Interviewer: The target is a bacterial YdhG-like domain-containing protein.

Its sequence is: MTKGNENPKVDFYFDKVEKWQKELEQLREIALDCQLTEELKWGTPCYTLGKSNIVLIHEFKEYCAFLFFKGALLKDTNDILIHQSENVQAARQIRFTNLKEIIDQKTILKTYIYQAIEIEKAGLKVELKETTDFEVSAEFQKKLDEMPNLKKAFEALTPGRQRGYLLHFSQPKQSKTRESRVEKNIPQILEGKGLKD

The starting binder is: MSSEEAFDALMNMTEEQQERLNEAYEEAVENDAEEFEEMREHIKEHPEDAEDLGVEIEVDGVEFGILAEGFVRVLR

Co-folded model of the target and the binder:
Amino acid sequence: MTKGNENPKVDFYFDKVEKWQKELEQLREIALDCQLTEELKWGTPCYTLGKSNIVLIHEFKEYCAFLFFKGALLKDTNDILIHQSENVQAARQIRFTNLKEIIDQKTILKTYIYQAIEIEKAGLKVELKETTDFEVSAEFQKKLDEMPNLKKAFEALTPGRQRGYLLHFSQPKQSKTRESRVEKNIPQILEGKGLKD
Amino acid sequence: MSSEEAFDALMNMTEEQQERLNEAYEEAVENDAEEFEEMREHIKEHPEDAEDLGVEIEVDGVEFGILAEGFVRVLR
Repeated sequence: MTKGNENPKVDFYFDKVEKWQKELEQLREIALDCQLTEELKWGTPCYTLGKSNIVLIHEFKEYCAFLFFKGALLKDTNDILIHQSENVQAARQIRFTNLKEIIDQKTILKTYIYQAIEIEKAGLKVELKETTDFEVSAEFQKKLDEMPNLKKAFEALTPGRQRGYLLHFSQPKQSKTRESRVEKNIPQILEGKGLKD
Repeated sequence: MSSEEAFDALMNMTEEQQERLNEAYEEAVENDAEEFEEMREHIKEHPEDAEDLGVEIEVDGVEFGILAEGFVRVLR
């Protein structure tokens, strides 16, 4: 029994959630059973080992989740990790939409948390690529060269938004498709928005 | 902006940036504790205002919102 390990600073999160309350409470119990320290970070339940962040618990509109900080390093034997988008380099989620699937997977979920713990104990890190490591497609480079206001707007975006566009524009194998993607997104870039805004 | 976007942005930060953002979060909540309590009391009577009441913080040129109930939102 690990209820004595609950951190009162985090209780408000579990008390205020409406849609996924029972599910989140079960995730809380699972994380505490792995002998992690419960902290409040960024307004969110965060489970730590020393100074290392292991996993977050959070609810979203259509699911609740474990969010693993170094999810890319986990061996996904059970094929349950979600890669939120190509732009998210290290983090992965496990998502839930009902209490039964959490209860039925309790042992599996603990195994994933223990893997995350061992990753931190081993000092392993995910090498994050910087924006300069991403190729700029010829079609996008051409537009940047032709339109100084586009270039200025793109350079003002956060690095994550920049990488998102670069990946999106480079993905298609055909130049016409790359060109079309670039053209469609010029207005959003000029407005300072990311690909999914 | 969705909380999914907030957590994607957070999780793509370096560990140092994440820690500085959390320090800024904690400082804001502590320094403005009376203001947050007043906002939460207001929200009890006017729940329609919950998404509008909070403070903004900035770390390394990245802005995030802290709603009165403690949730983080993505800013520009």

Designer: Every structure and binding outcome here is computed, and none is measured.

Interviewer: What does p.Asp8His do in the binder's first helix?

Designer: Predicted binding is essentially unchanged. Histidine keeps aspartate's contacts with target Gln84 and Val88 and adds a hydrogen bond to Ser85, without evident benefit. The starting binder remains the current lead.

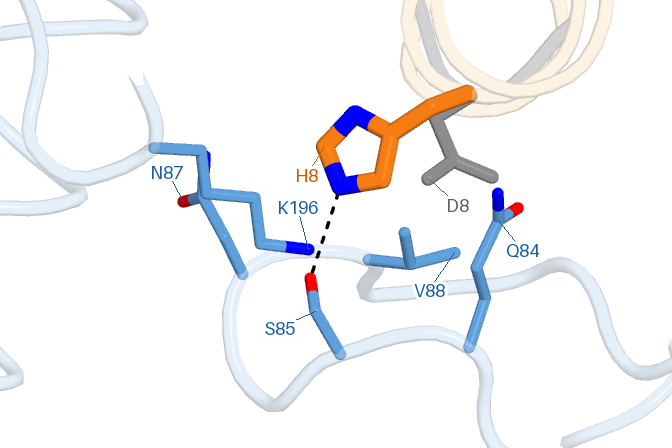
The p.Asp8His site, with the old side chain gray, the new one orange, and target Gln84, Ser85, Asn87, Val88 and Lys196 blue. In every panel, a dashed line is a polar contact in that particular model; the text follows the consensus of the predictions, so the two can differ.

Interviewer: What about p.Asn12Ile/p.Glu69Phe?

Designer: The pair is predicted to be harmless, but isn't kept. In the first helix, Ile12 trades hydrogen bonds to the target's Asn87 and Gln89 backbone for packing against Asn87 and Val88. Loop residue 69, formerly just grazing target Lys16, now lies against Phe12, Tyr13 and Lys16. Binder Glu15 loses its salt bridge to target Lys70, so gains and losses may cancel.

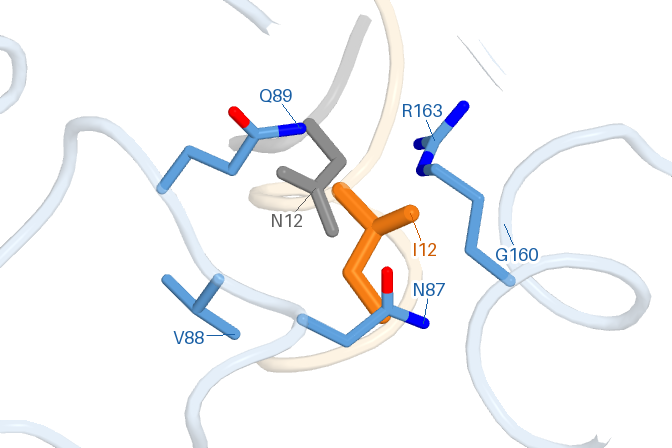
Substitution p.Asn12Ile beside target Asn87, Val88 and Gln89.

Interviewer: And p.Phe71Val, in the third strand?

Designer: The predicted effect is neutral. Phenylalanine has no consistent target contact and valine only brushes target His58, so little seems at stake. The current lead stays.

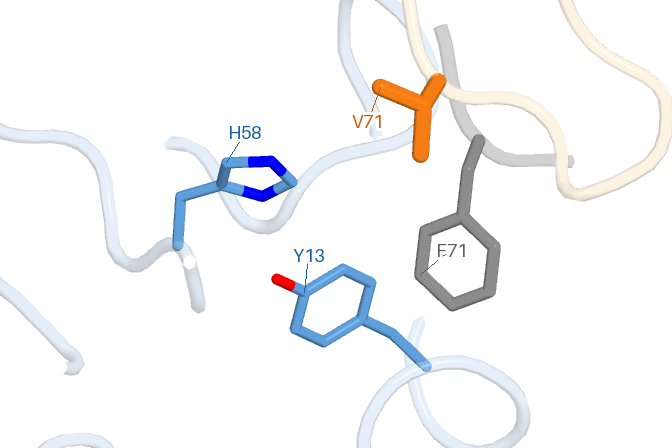
Substitution p.Phe71Val with target Tyr13 and His58.

Interviewer: How does p.Asp8Pro/p.Gln18Arg fare?

Designer: Predicted binding is much weaker. Arg18, in the second helix, preserves glutamine's contacts with target Trp42 and Phe69. Pro8 keeps target Gln84 but loses Val88, and binder Ser3 leaves target Phe60. Proline lacks a backbone amide hydrogen and may distort the first helix, though this mutant doesn't isolate it.

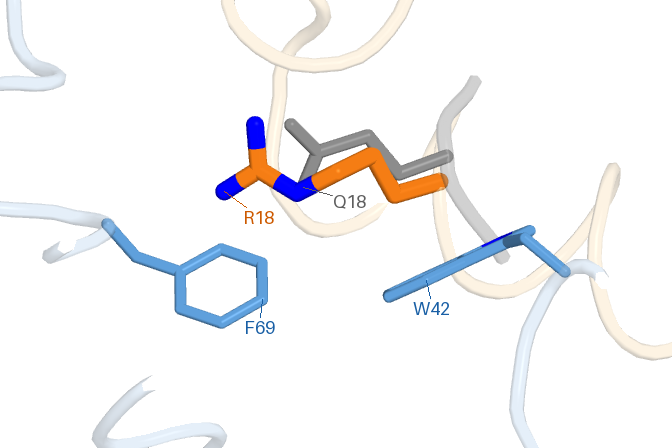
Substitution p.Gln18Arg beside target Trp42 and Phe69.

Interviewer: What happens with p.Asn22Trp/p.Glu69Trp?

Designer: It is expected to reduce affinity sharply. In the current lead, second-helix Asn22 rests against target Lys41 and Trp42 and hydrogen-bonds to the latter's backbone, while binder Glu69 hardly reaches the target. The mutant cannot be placed reliably, so its contacts are unknown. Crowding at position 22 is plausible, but either tryptophan could be responsible.

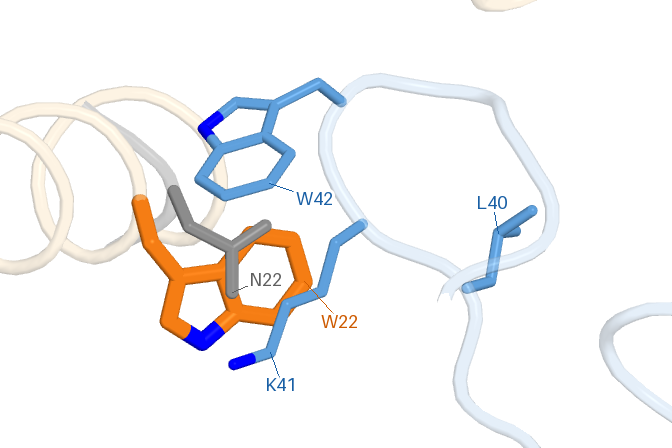
Substitution p.Asn22Trp with target Leu40, Lys41 and Trp42.

Interviewer: And p.Tyr25Glu, further along the second helix?

Designer: The predicted effect is negative. Tyrosine lies against target Trp42 and Gly43. Glutamate still touches Trp42 and hydrogen-bonds to the backbone of both, but binder Asn22 loses its own bond to Trp42. The new polar contacts apparently cannot replace that bond and a broad aromatic face.

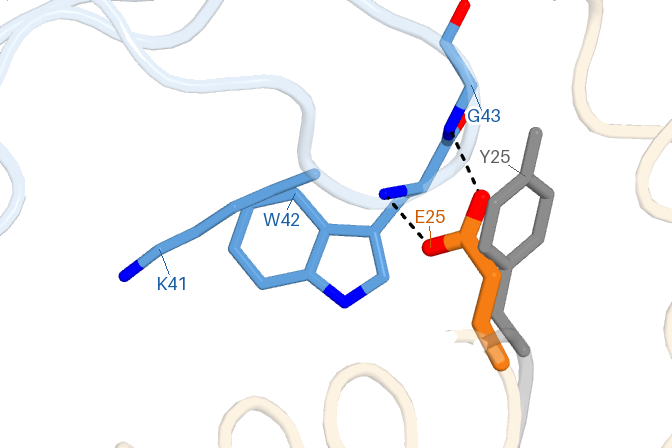
Substitution p.Tyr25Glu beside target Lys41, Trp42 and Gly43.

Interviewer: What does p.Leu10His/p.Phe71Ile do?

Designer: It is predicted to weaken binding. First-helix His10 retains leucine's contact with target Trp42 and adds a hydrogen bond, while Ile71 skims target Lys16 and His58. However, binder Ser3, Phe7 and Gln18 lose contact with target Phe60, Thr44 and Phe69, respectively. A polar ring may seat the helix less well than leucine, although the substitutions aren't separated.

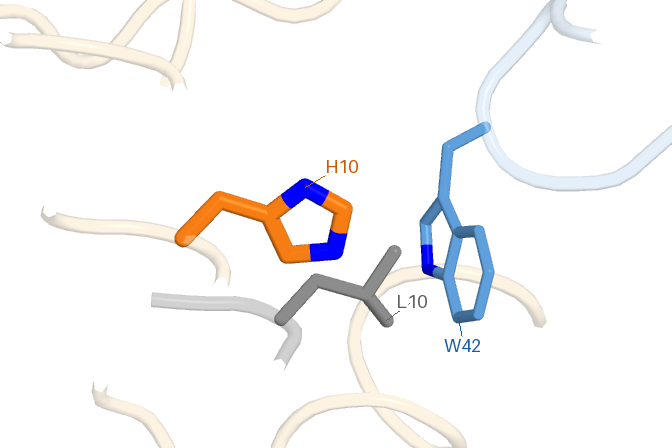
Substitution p.Leu10His next to target Trp42.

Interviewer: How about p.Asn12Trp/p.Leu21Phe?

Designer: This mutant is predicted to be very harmful. It replaces Asn12, which bonds to the target backbone, and second-helix Leu21, which meets target Trp42. No dependable bound arrangement emerges, so excess bulk at either site is only a possible explanation.

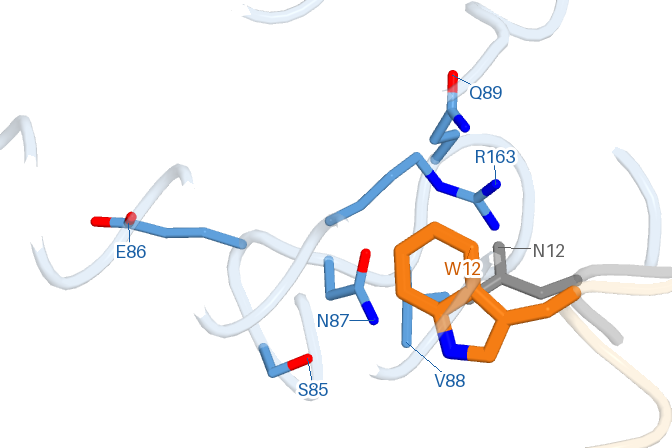
Substitution p.Asn12Trp, overlaid on the earlier design's pose, with target Ser85 through Gln89 and Arg163.

Interviewer: And p.Val62Gln/p.Val72Asp, in the second and third strands?

Designer: Predicted binding is stronger, and this becomes the current lead. Neither valine engages the target consistently. Now Gln62 meets target Thr158, while Asp72 touches target Phe12 and forms a salt bridge with Lys16. Extending the interface and pairing opposite charges probably help, but neither substitution can take sole credit.

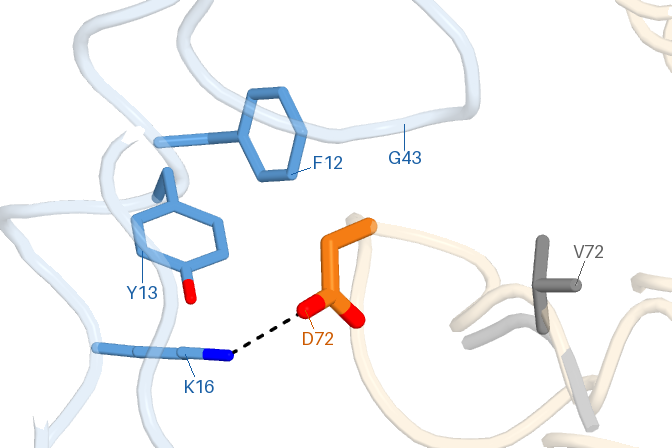
Substitution p.Val72Asp with target Phe12, Tyr13, Lys16 and Gly43, the old binder overlaid on the new pose.

Interviewer: What comes of p.Ser3Glu/p.Asp32Asn?

Designer: The pair is expected to enhance affinity, and both are carried forward. First-helix Glu3 keeps serine's contact with target Phe60 and also reaches His58, forming a hydrogen bond. Position 32, in the second helix, has no stable target contact before or after. Glutamate's longer reach is the visible explanation, though removing Asp32's charge might contribute.

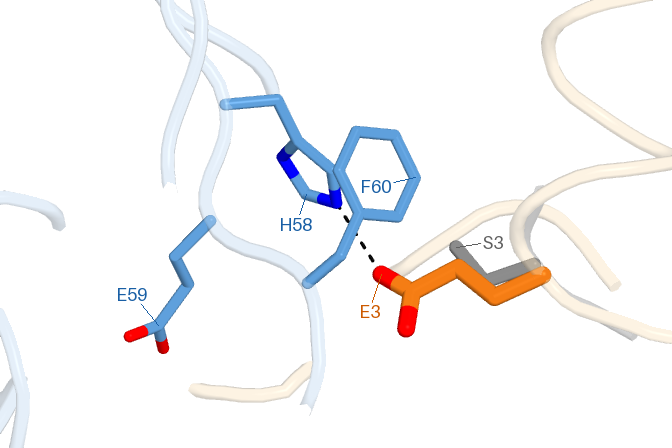
Substitution p.Ser3Glu beside target His58, Glu59 and Phe60.

Interviewer: What about p.Phe7Tyr, in the first helix?

Designer: Predicted binding stays about level. Both rings nestle among target Thr44, Leu56, His58, Phe60 and Leu67. Tyrosine adds hydrogen bonds to Thr44 and His58, which perhaps only repay the cost of taking its hydroxyl out of water. The current lead keeps Phe7.

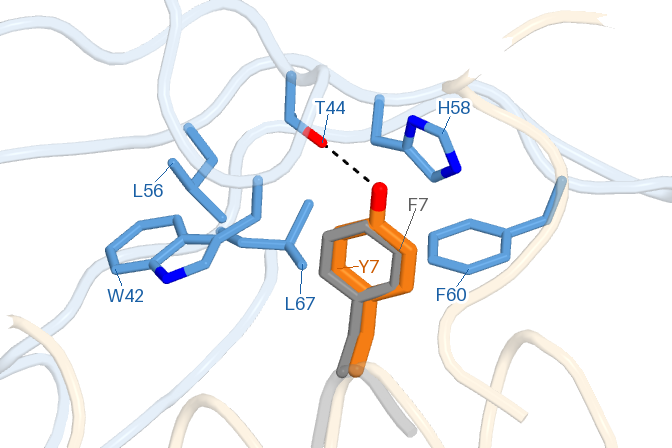
Substitution p.Phe7Tyr among target Trp42, Thr44, Leu56, His58, Phe60 and Leu67.

Interviewer: And p.Tyr25Thr/p.Leu75Gly?

Designer: That mutant is predicted to be harmful. Thr25 still touches target Trp42 but loses Gly43, and the salt bridge from binder Glu15 to target Lys70 disappears. Loop position 75 has no lasting target contact either way. Losing tyrosine's broad ring may again matter, though glycine could also loosen the binder.

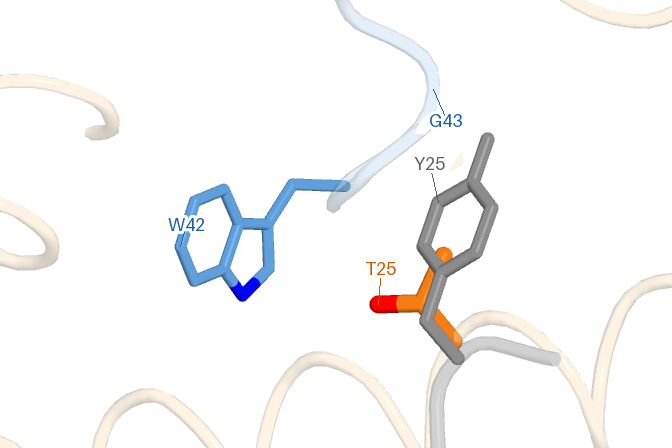
Substitution p.Tyr25Thr beside target Trp42 and Gly43.

Interviewer: How does p.Phe71Asp compare?

Designer: It is predicted to be harmless, with no gain, so Phe71 stays. Neither side chain holds a consistent target contact here, which fits the earlier tolerance of valine.

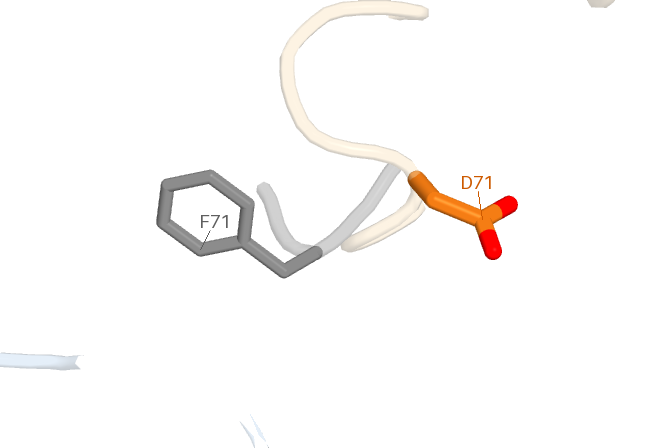
Substitution p.Phe71Asp, the old binder overlaid on the new pose, with no target residue near enough to draw.

Interviewer: What does p.Arg73Leu do in that same strand?

Designer: The predicted effect is positive, and it joins the current lead. Arginine and leucine both merely graze target Trp42, so their direct contacts don't explain it. Binder Gly70 gains a backbone hydrogen bond to target Lys16, suggesting that the neighbouring loop settles more favorably.

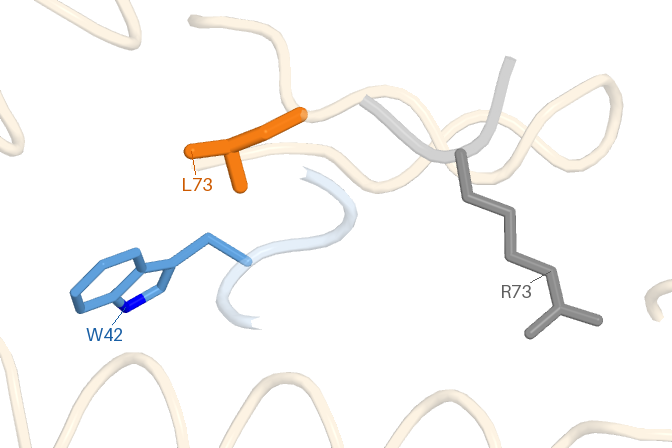
Substitution p.Arg73Leu near target Trp42, the old binder overlaid on the new pose.

Interviewer: And p.Glu5Phe/p.Leu21Gln?

Designer: It is predicted to weaken binding greatly. First-helix Glu5 sits near the target's like-charged Asp197 but forms a salt bridge with Arg161; phenylalanine instead contacts target Gln171. Gln21 swaps leucine's nonpolar contact with target Trp42 for a hydrogen bond. The binder shifts, gaining some contacts but losing the backbone hydrogen bonds of its Gln18 and Gly70. Either the lost charge pair or the lost packing could drive this.

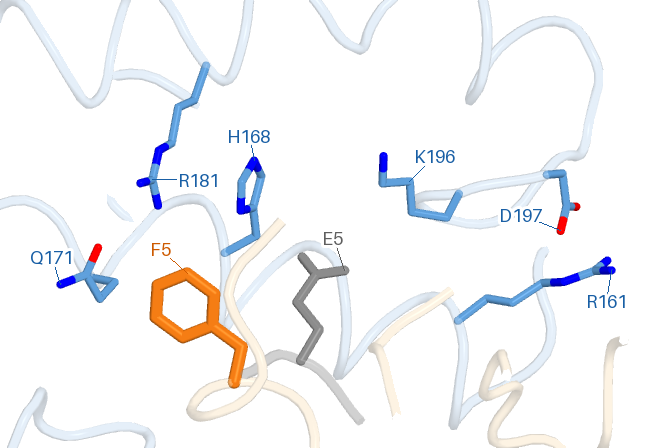
Substitution p.Glu5Phe with target residues including Arg161, Gln171 and Asp197.

Interviewer: What happens with p.Thr14Ile/p.Tyr25His?

Designer: The predicted effect is strongly negative. In the current lead, loop residue Thr14 only brushes target Leu128, whereas Tyr25 covers target Trp42 and Gly43. The mutant has no trustworthy placement to inspect. A smaller, more polar ring at 25 falling short would fit the other replacements there, but Ile14 may share the blame.

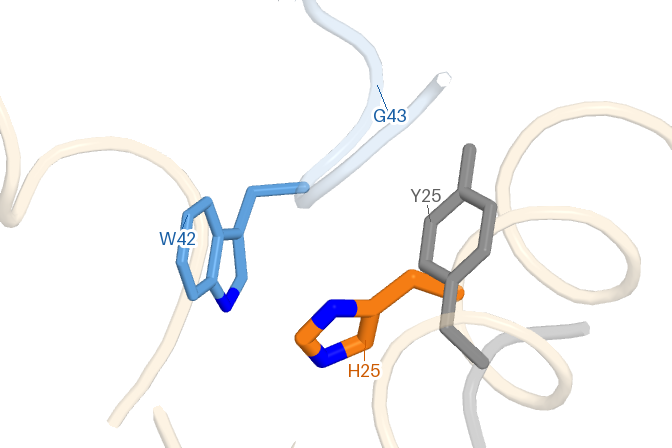
Substitution p.Tyr25His beside target Trp42 and Gly43.

Interviewer: Which design ranks highest overall?

Designer: The one carrying p.Ser3Glu/p.Asp32Asn/p.Val62Gln/p.Val72Asp/p.Arg73Leu. Its predicted binding is much stronger than the starting binder's, and its interface is confidently modelled.

Its sequence is: MSEEEAFDALMNMTEEQQERLNEAYEEAVENNAEEFEEMREHIKEHPEDAEDLGVEIEVDGQEFGILAEGFDLVLR

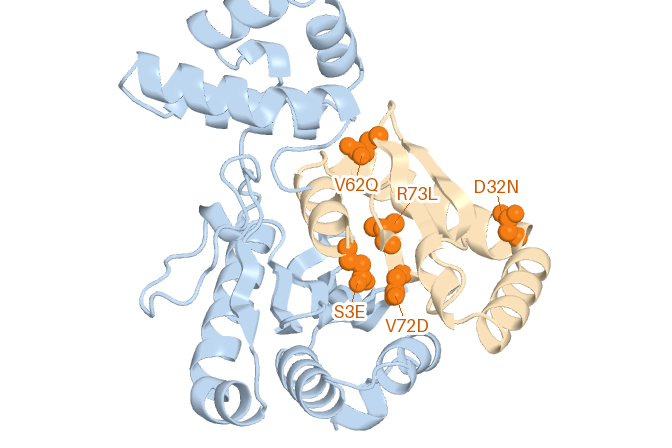
The final complex, with the target pale blue, the binder pale orange, and side chains that differ from the start as orange spheres.

Interviewer: What does this target want from a binder?

Designer: The predictions favor a nonpolar core: an aromatic ring at binder position 7, Met11 against target Leu56, Leu67, Phe69 and Ala91, and binder Leu10, Leu21 and Tyr25 around target Trp42. Binder Gln18 and Asn22 add hydrogen bonds to that tryptophan, and Asn12 bonds to the backbone of target Asn87 and Gln89.

Around this core, they favor acidic side chains with partners: binder Glu3, Glu4, Glu5, Glu15 and Asp72 meet target His58, Tyr63, Arg161, Lys70 and Lys16, respectively. Binder Gln62 extends the contact to target Thr158, leucine is preferred over arginine at 73, and position 71 is permissive.

They argue against replacing Tyr25 with smaller or charged residues. Less certainly, because the substitutions come in pairs, they disfavor proline in the first helix, tryptophan at 12 or 22, and polar residues at 10 or 21. An extra hydrogen bond alone doesn't ensure stronger predicted binding, especially where it displaces a nonpolar side chain from around target Trp42.